The target is a bacterial protein annotated as a haloacid dehalogenase. The site considered here is mostly helical, with a few loop residues, and the binder is a nanobody (VHH) of 114 residues.

Target sequence: MSWDQTINQLKSEMDAKHAAREDALKAARSLIQTCSKCIKTIHRNNFAEAQNLLNQAYEQAAEARIQVNEHPEIEYAGYLQDAEKELVEAAGCLALAQNQPLPTYQDLNVNATSYLNGMGECASEMRRFVLDQMRAGNLPEAERLLYHMEEIYDDLTTFDYPDGLTGGLRRTCDALRAVIERTRADLTLTKIQHDLITELKNAKKA

Starting nanobody: DVQLQESGGGLVQAGGSLRLSCAASGSISDFGQMGWWRQAPGKEREFVARIFSSGGTALADSVKGRFTISIDSAENTLALQMNRLKPEDTAVYYCFAFTEKLYWGQGTQVTVSS

This is the structural model for those sequences.
């Protein structure tokens, strides 16, 4: 085999790896976009469309995983992990908004790191739903969502492992804790004001 | 590779019932989720129902209260019970399974006459 034949064979091999990497990146970006749109759609209480978007995200996740499986030598983990994290967040948000059990990481076919961080971001996202329920006067639903935020936080903080292994879970938990503290304060104040208004109205009737 | 085969489609009068089945070549307990999509003539494919391996279900708003999705692990089948059928439910129904990738069945026709 000549030097020229060796060089051409290596170029052909590198071209295939480059194409696979570009396809995986495109699939991961599409997945992130679909999940972001899904989360926005959940906030608008359009759960039917959110479910359609989530199903599109499952298709895009399957495409991205095929590229990684076919080309395991590619350093892909960062692209796919970010995209899978968004998928977990979208799926978790849709389940919690509808008072359904959270999907497992096996249900979503994602790795542990993406699942843990995605659930942390899901819990942080619940603050917006809590505020929406408070504005609508639905305090029991606001309390339910806050309870789930706290439960997720408590469980995630039990993962005491190096950040390299957990994909930065400590930072995710720190952000979530700050969100929980603000949300708890808002809900507590709203409940106190609601109770005061009720007592004032009752006193006028007396 | 997972192969999916739907059965149970057919013609039914409005208000009637049908039960769709989907047989899988692989063990359903190993799947992350299974479900149904449908496509009416001239329309885009639409989600109908899905069930996670953990048991959590989701149904499209248009079928909530009328359709039920279930897994029979002993028979290794997915089922869709369709009650109080409407002409709008007329479509080809596709079974899907989500494992390491997305698998689809060939589809079964459901026709609801008025």
């Amino acid at each position: 085999m000549s030097w020229d034949q060796t060089i051409n064979q290596l170029k052909s091999e590198m071209d295939a790896k480059h194409a696979a990497r570009e396809d995986a990146l495109k699939a991961a970006r599409s997945l992130i976009q679909t999940c972001s749109k899904c989360i926005k759609t959940i906030h608008r209480n359009n759960f039917a469309e959110a479910q359609n978007l989530l199903n599109q995200a499952y298709e895009q996740a399957a495409e991205a995983r095929i590229q990684v499986n076919e080309h395991p030598e590619i350093e892909y983990a960062g692209y796919l992990q970010d995209a899978e994290k968004e998928l977990v967040e979208a799926a978790g948000c849709l389940a919690l908004a509808q008072n359904q059990p959270l999907p497992t990481y096996q249900d979503l076919n994602v790795n542990a790191t993406s699942y843990l961080n995605g659930m942390g971001e899901c819990a942080s996202e619940m603050r917006r739903f809590v505020l929406d329920q408070m504005r609508a006067g639905n305090l029991p639903e606001a309390e339910r969502l806050l309870y789930h935020m706290e439960e997720i936080y408590d469980d995630l903080t039990t993962f005491d492992y190096p950040d390299g292994l957990t994909g930065g879970l400590r930072r995710t938990c720190d952000a979530l804790r700050a969100v929980i503290e603000r949300t708890r304060a808002d809900l507590t104040l709203t409940k106190i004001q609601h109770d005061l208004i009720t007592e004032l109205k009752n006193a006028k009737k007396a | 590779d997972v192969q999916l085969q739907e059965s149970g489609g057919g013609l039914v009068q409005a208000g009637g019932s049908l039960r769709l089945s989907c047989a899988a070549s692989g063990s359903i307990s190993d799947f992350g989720q299974m479900g149904w999509w449908r496509q009416a003539p001239g329309k885009e494919r639409e989600f109908v129902a899905r069930i996670f391996s953990s048991g959590g279900t989701a149904l499209a708003d248009s079928v909530k209260g009328r359709f039920t999705i279930s897994i029979d692990s002993a028979e290794n089948t997915l089922a869709l019970q369709m009650n109080r059928l409407k002409p709008e439910d007329t479509a080809v129904y596709y079974c899907f399974a989500f494992t390491e990738k997305l698998y689809w069945g060939q589809g079964t026709q459901v026709t609801v006459s008025s």

Both chains are numbered sequentially, without an antibody numbering scheme. One part of the target's site is a helical face running from A48 to N69, and the other is a stretch from P103 to N109, together with L87. Each candidate carries one swap relative to the parent, meaning the best design so far. All structures and outcomes described here are computed predictions, and none comes from an experiment.

## G56S

The first candidate adds a small polar side chain at G56 in the binder's CDR2, where the glycine has no persistent contact with the target. It ranks far worse than the parent and cannot be placed on the target with confidence. Contacts do not explain this, although the loop may need a backbone shape that glycine adopts more easily.

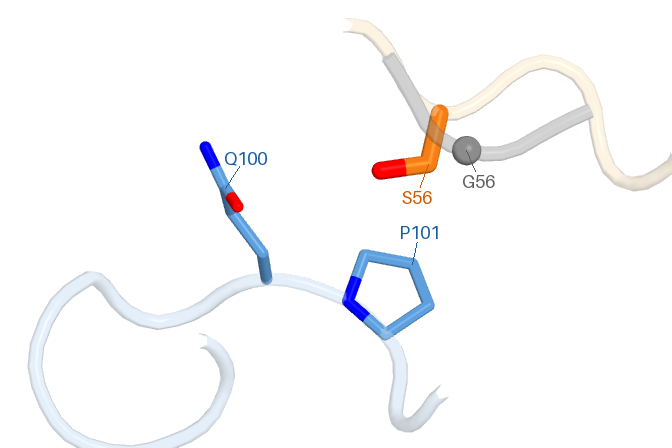
G56S is shown near target Q100 and P101, with the old residue in gray, the new side chain in orange and the target's residues in blue. Dashes in these pictures mark polar contacts in a single prediction; only those that persist from model to model count as bonds in the text.

## S53D

Binder S53, also in CDR2, hydrogen bonds to target D107 through both its backbone and its side chain. Swapping it for aspartate is expected to hurt. No reliable pose emerges, plausibly because the new carboxylate repels that of D107.

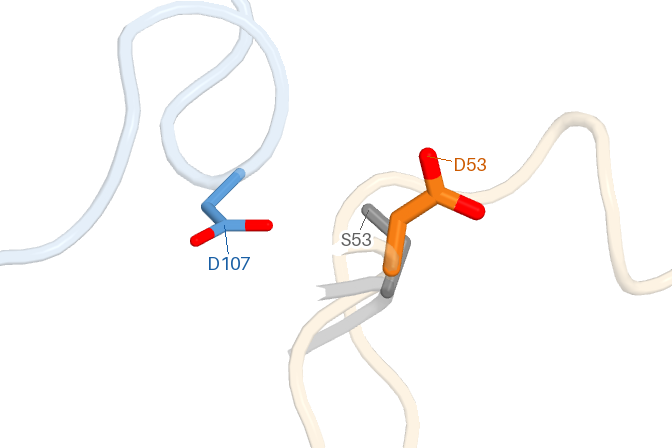
S53D is shown beside target D107.

## T57P

This swap puts proline at CDR2 residue T57, which only grazes target Q100. By the model, the candidate is far less likely to bind, and its placement is uncertain. With so little contact to lose, the cost may come from proline restricting the backbone and removing its amide hydrogen.

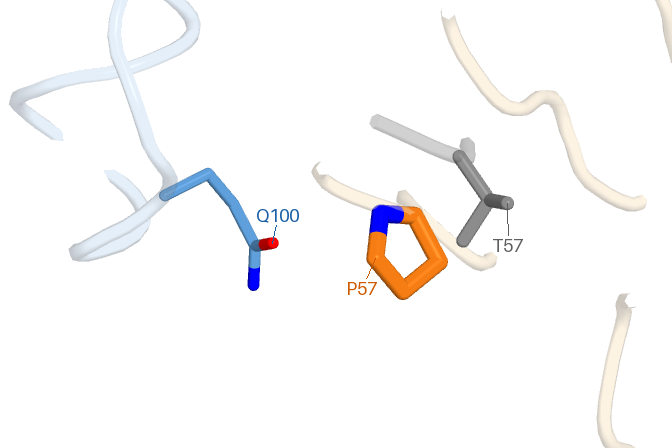
T57P is shown with target Q100.

## Q33A

In the binder's CDR1, Q33 rests against target Y58. Shortening it to alanine gives a candidate that is far inferior by the score. The complex is no longer predicted with confidence, and a reasonable inference is that a methyl group supplies neither the reach nor the polarity of glutamine.

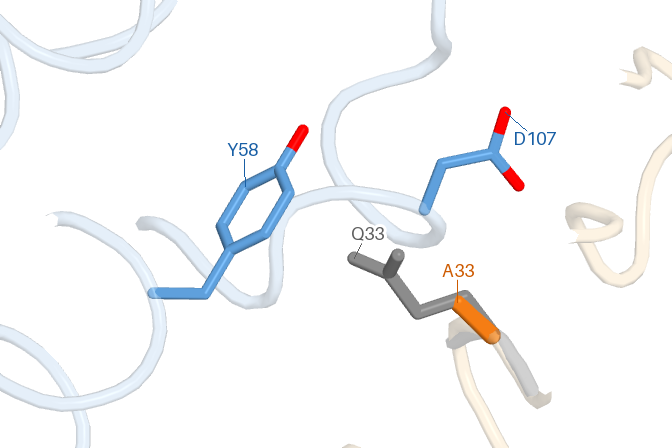
Q33A is laid onto the parent's pose, with target Y58 and D107.

## A58S

Binder A58 in CDR2 lightly brushes target Q51, and serine adds a hydroxyl to it. The candidate ranks worse and has no dependable pose. The position may prefer a nonpolar group, though such a marginal contact offers little explanation.

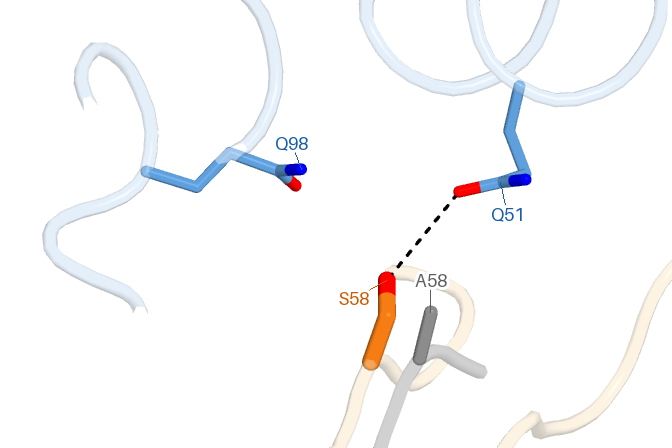
A58S is shown with target Q51 and Q98.

## A58R

The same binder alanine, at the edge of contact with target Q51, now becomes a long, positively charged arginine. This swap is expected to hurt greatly. The model again settles on no clear arrangement. Both replacements are larger and more polar than alanine, which suggests limited room or a poor setting for polar groups. The starting design remains the parent.

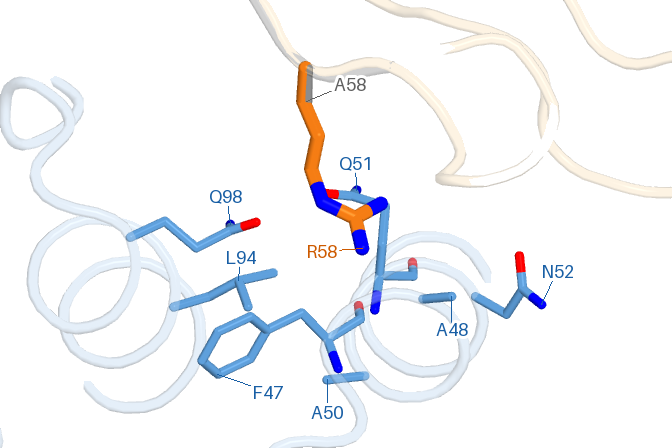
A58R is laid onto the parent's pose among target residues including F47, Q51, N52, L94 and Q98.

## T99G

In CDR3, binder T99 makes a backbone hydrogen bond to target N109. Removing its side chain with a swap to glycine yields a candidate that ranks far better and becomes the parent. G99 makes the same bond, so the contacts alone do not account for the gain. Glycine may let the loop hold that bond with less strain.

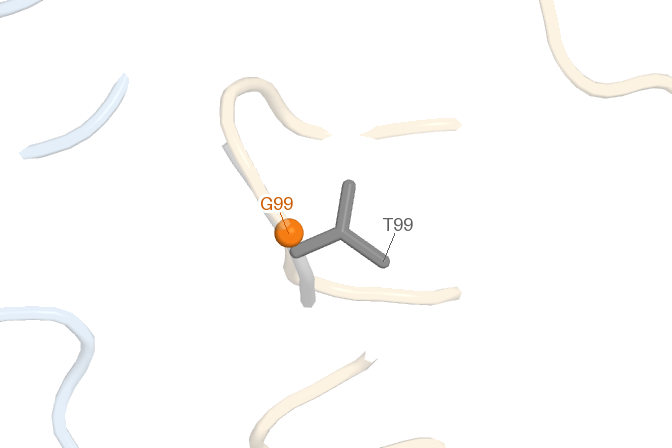
T99G is shown with no target residue close enough to be drawn.

## S53I

Isoleucine replaces binder S53, whose backbone and hydroxyl both bond to target D107. The candidate is superior by the score, and the swap is carried forward alongside T99G. I53 keeps the backbone bond and trades the hydroxyl's bond for packing against D107. Taken with S53D, this suggests that an uncharged packing surface suits the position better than a hydroxyl, and a negative charge suits it less.

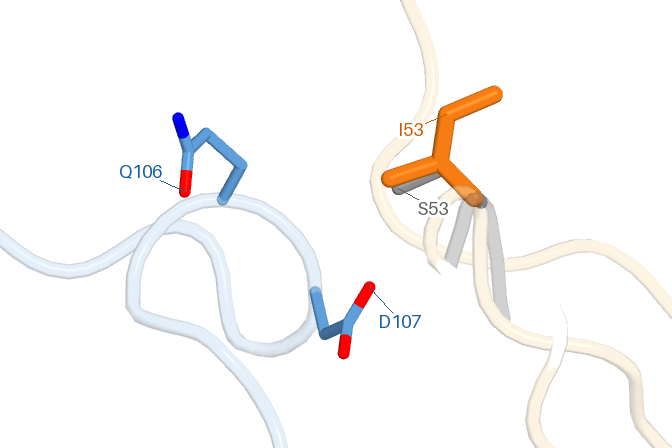
S53I is shown with target Q106 and D107.

## G99R

Binder G99, bonded through its backbone to target N109, is swapped for arginine. The model makes this candidate less likely to bind, so glycine stays. R99 retains the bond but adds no contact. As with threonine, carrying a side chain here may limit the conformations open to the loop.

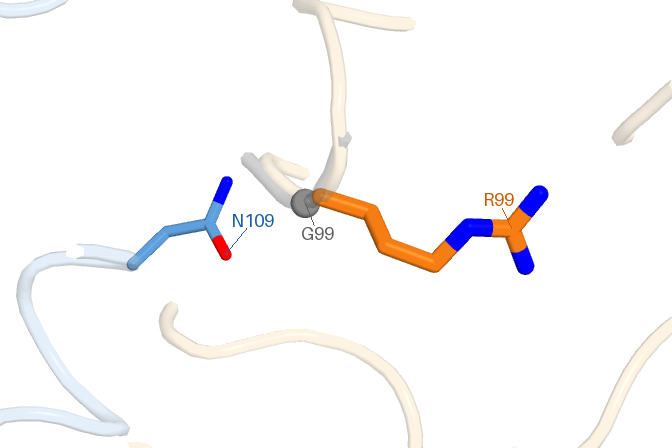
G99R is shown with target N109.

## E100N

The neighboring CDR3 residue, E100, makes only glancing contact with target R65 and N109. Replacing it with neutral asparagine leaves the ranking about the same, and the parent is retained. Binder N100 brushes those residues and also target N69, which suggests that the negative charge contributes little.

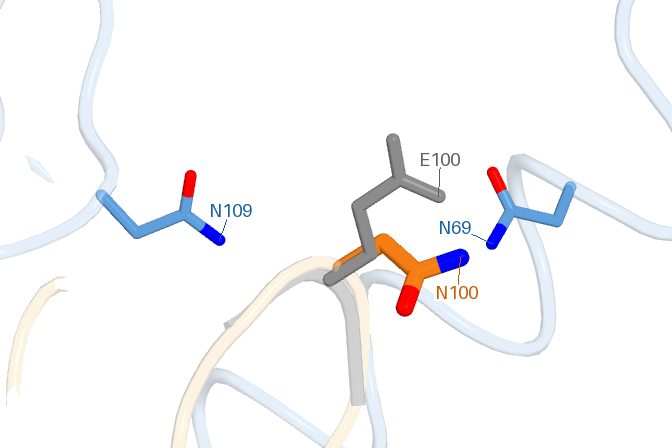
E100N is shown with target N69 and N109.

## R50T

Binder R50 in CDR2 has only a faint contact with target Q51. With the shorter, uncharged threonine in its place, the candidate is far inferior by the score. T50 makes no lasting target contact, and binder F52 loses its packing against target P103 and L108. The arginine may therefore act indirectly, by holding F52 or its loop in position.

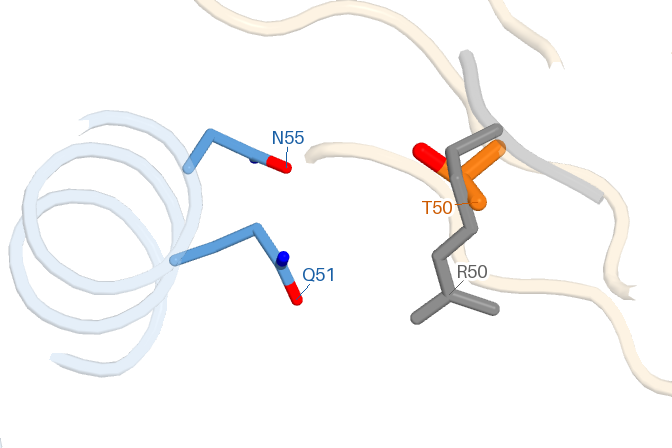
R50T is shown with target Q51 and N55.

## E100D

This swap shortens binder E100, which skims target R65 and N109, while keeping its charge. It is expected neither to help nor to hurt appreciably and is not adopted. Like asparagine, aspartate lightly touches target R65, N69 and N109, consistent with a tolerant position at the rim of the interface.

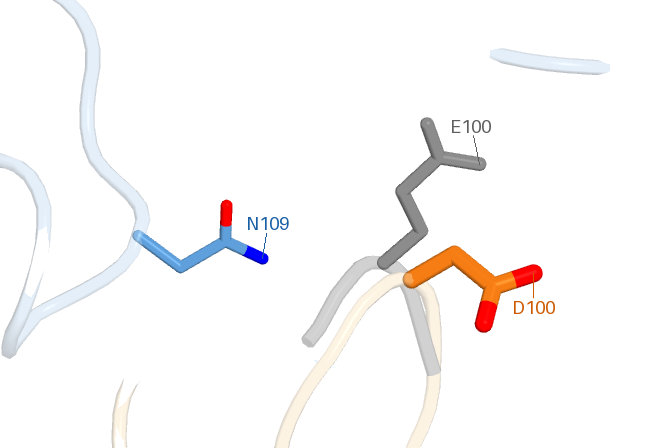
E100D is shown with target N109.

## F98Y

Binder F98 in CDR3 lies against target Y58, A62 and N109, and tyrosine adds a hydroxyl to its ring. The candidate is more likely to bind, by the model, and becomes the parent. Y98 packs against target Y58, L108 and N109, and hydrogen bonds to R65 and the backbone of L108. These bonds to both parts of the site probably outweigh the lost contact with A62.

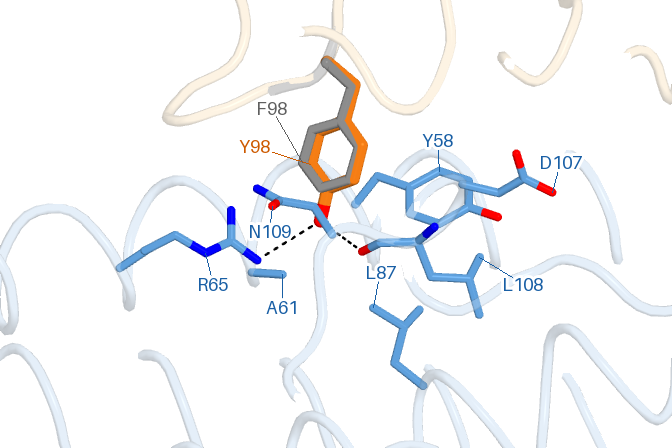
F98Y is shown among target residues including Y58, R65, L108 and N109.

## F52G

The ring of binder F52 in CDR2 covers target P103, D107 and L108. A swap to glycine removes it, and the candidate ranks far worse. G52 merely grazes D107, and the salt bridge from binder R45 to target E59 disappears. Binder Q33 gains hydrogen bonds to target Y58 and the D107 backbone, while binder W37 gains packing against target N52. The nanobody appears to shift, forming contacts that do not make up for the ring.

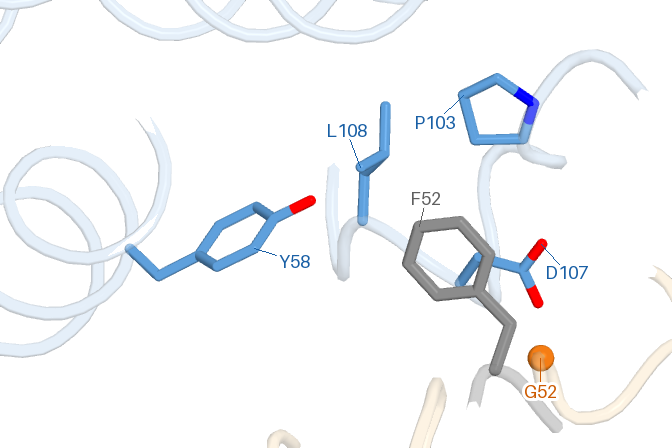
F52G is shown with target Y58, P103, D107 and L108.

## Q33I

Binder Q33, which lies against target Y58, is swapped for branched, nonpolar isoleucine. The change is expected to hurt considerably, and the parent stands. I33 still meets Y58 and binder Y98 gains contact with target A62, but binder F52 loses target L108. Since alanine also fares badly, the position may need the polar tip or flexible length of glutamine.

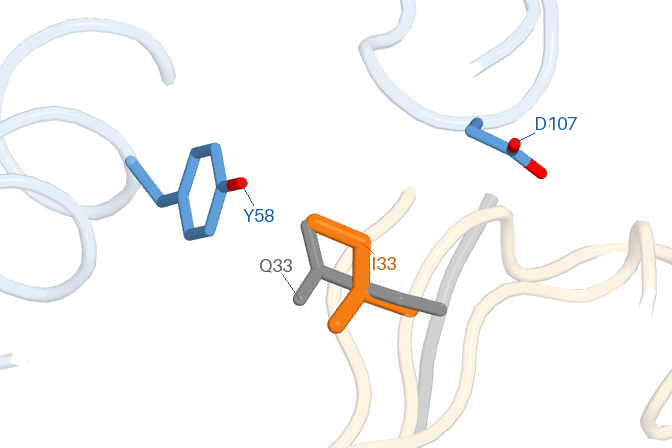
Q33I is shown with target Y58 and D107.

## The resulting design

The best design combines S53I, F98Y and T99G. It ranks far better than the start, and its interface is predicted with confidence.

Final nanobody: DVQLQESGGGLVQAGGSLRLSCAASGSISDFGQMGWWRQAPGKEREFVARIFISGGTALADSVKGRFTISIDSAENTLALQMNRLKPEDTAVYYCFAYGEKLYWGQGTQVTVSS

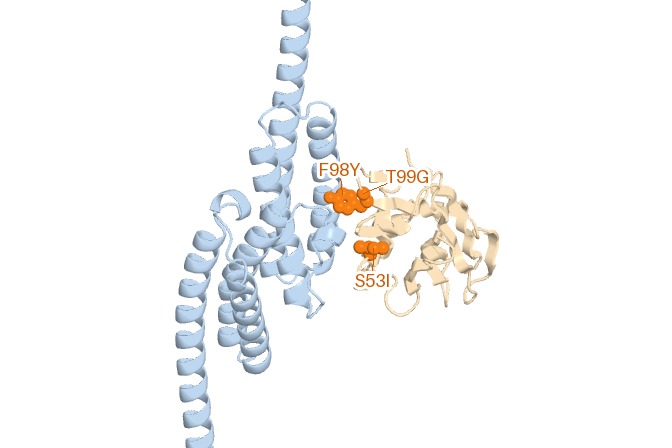
The whole final complex shows the target in pale blue, the binder in pale orange and the side chains that differ from the start as orange spheres.

The predictions favor a binder that holds the target's P103 to N109 stretch with both CDR2 and CDR3. In CDR2, this means an aromatic ring at 52 over target P103, D107 and L108, a nonpolar side chain at 53 against Q106 and D107, and S54 hydrogen bonding to D107. In CDR3, it means tyrosine at 98, linking target R65 to the L108 backbone, and glycine at 99, bonding to N109.

Along the helical face, the predictions favor glutamine at binder position 33 against target Y58. The framework also takes part, with W37 on target N55, F47 on target Q51 and N55, and R45 paired with target E59, while CDR3 residues K101 and L102 meet target I66 and E59, respectively. Apart from Q33, these residues are never varied, nor is S54, so their preferences remain open.

The predictions also favor keeping binder R50, G56, T57 and A58, despite their having little or no direct contact, whereas position 100 accepts glutamate, aspartate or asparagine about equally. The swaps to avoid at the binder's main contacts are those that put a negative charge at 53, remove the ring at 52, place alanine or isoleucine at 33, or replace glycine at 99 with a bulky or branched residue.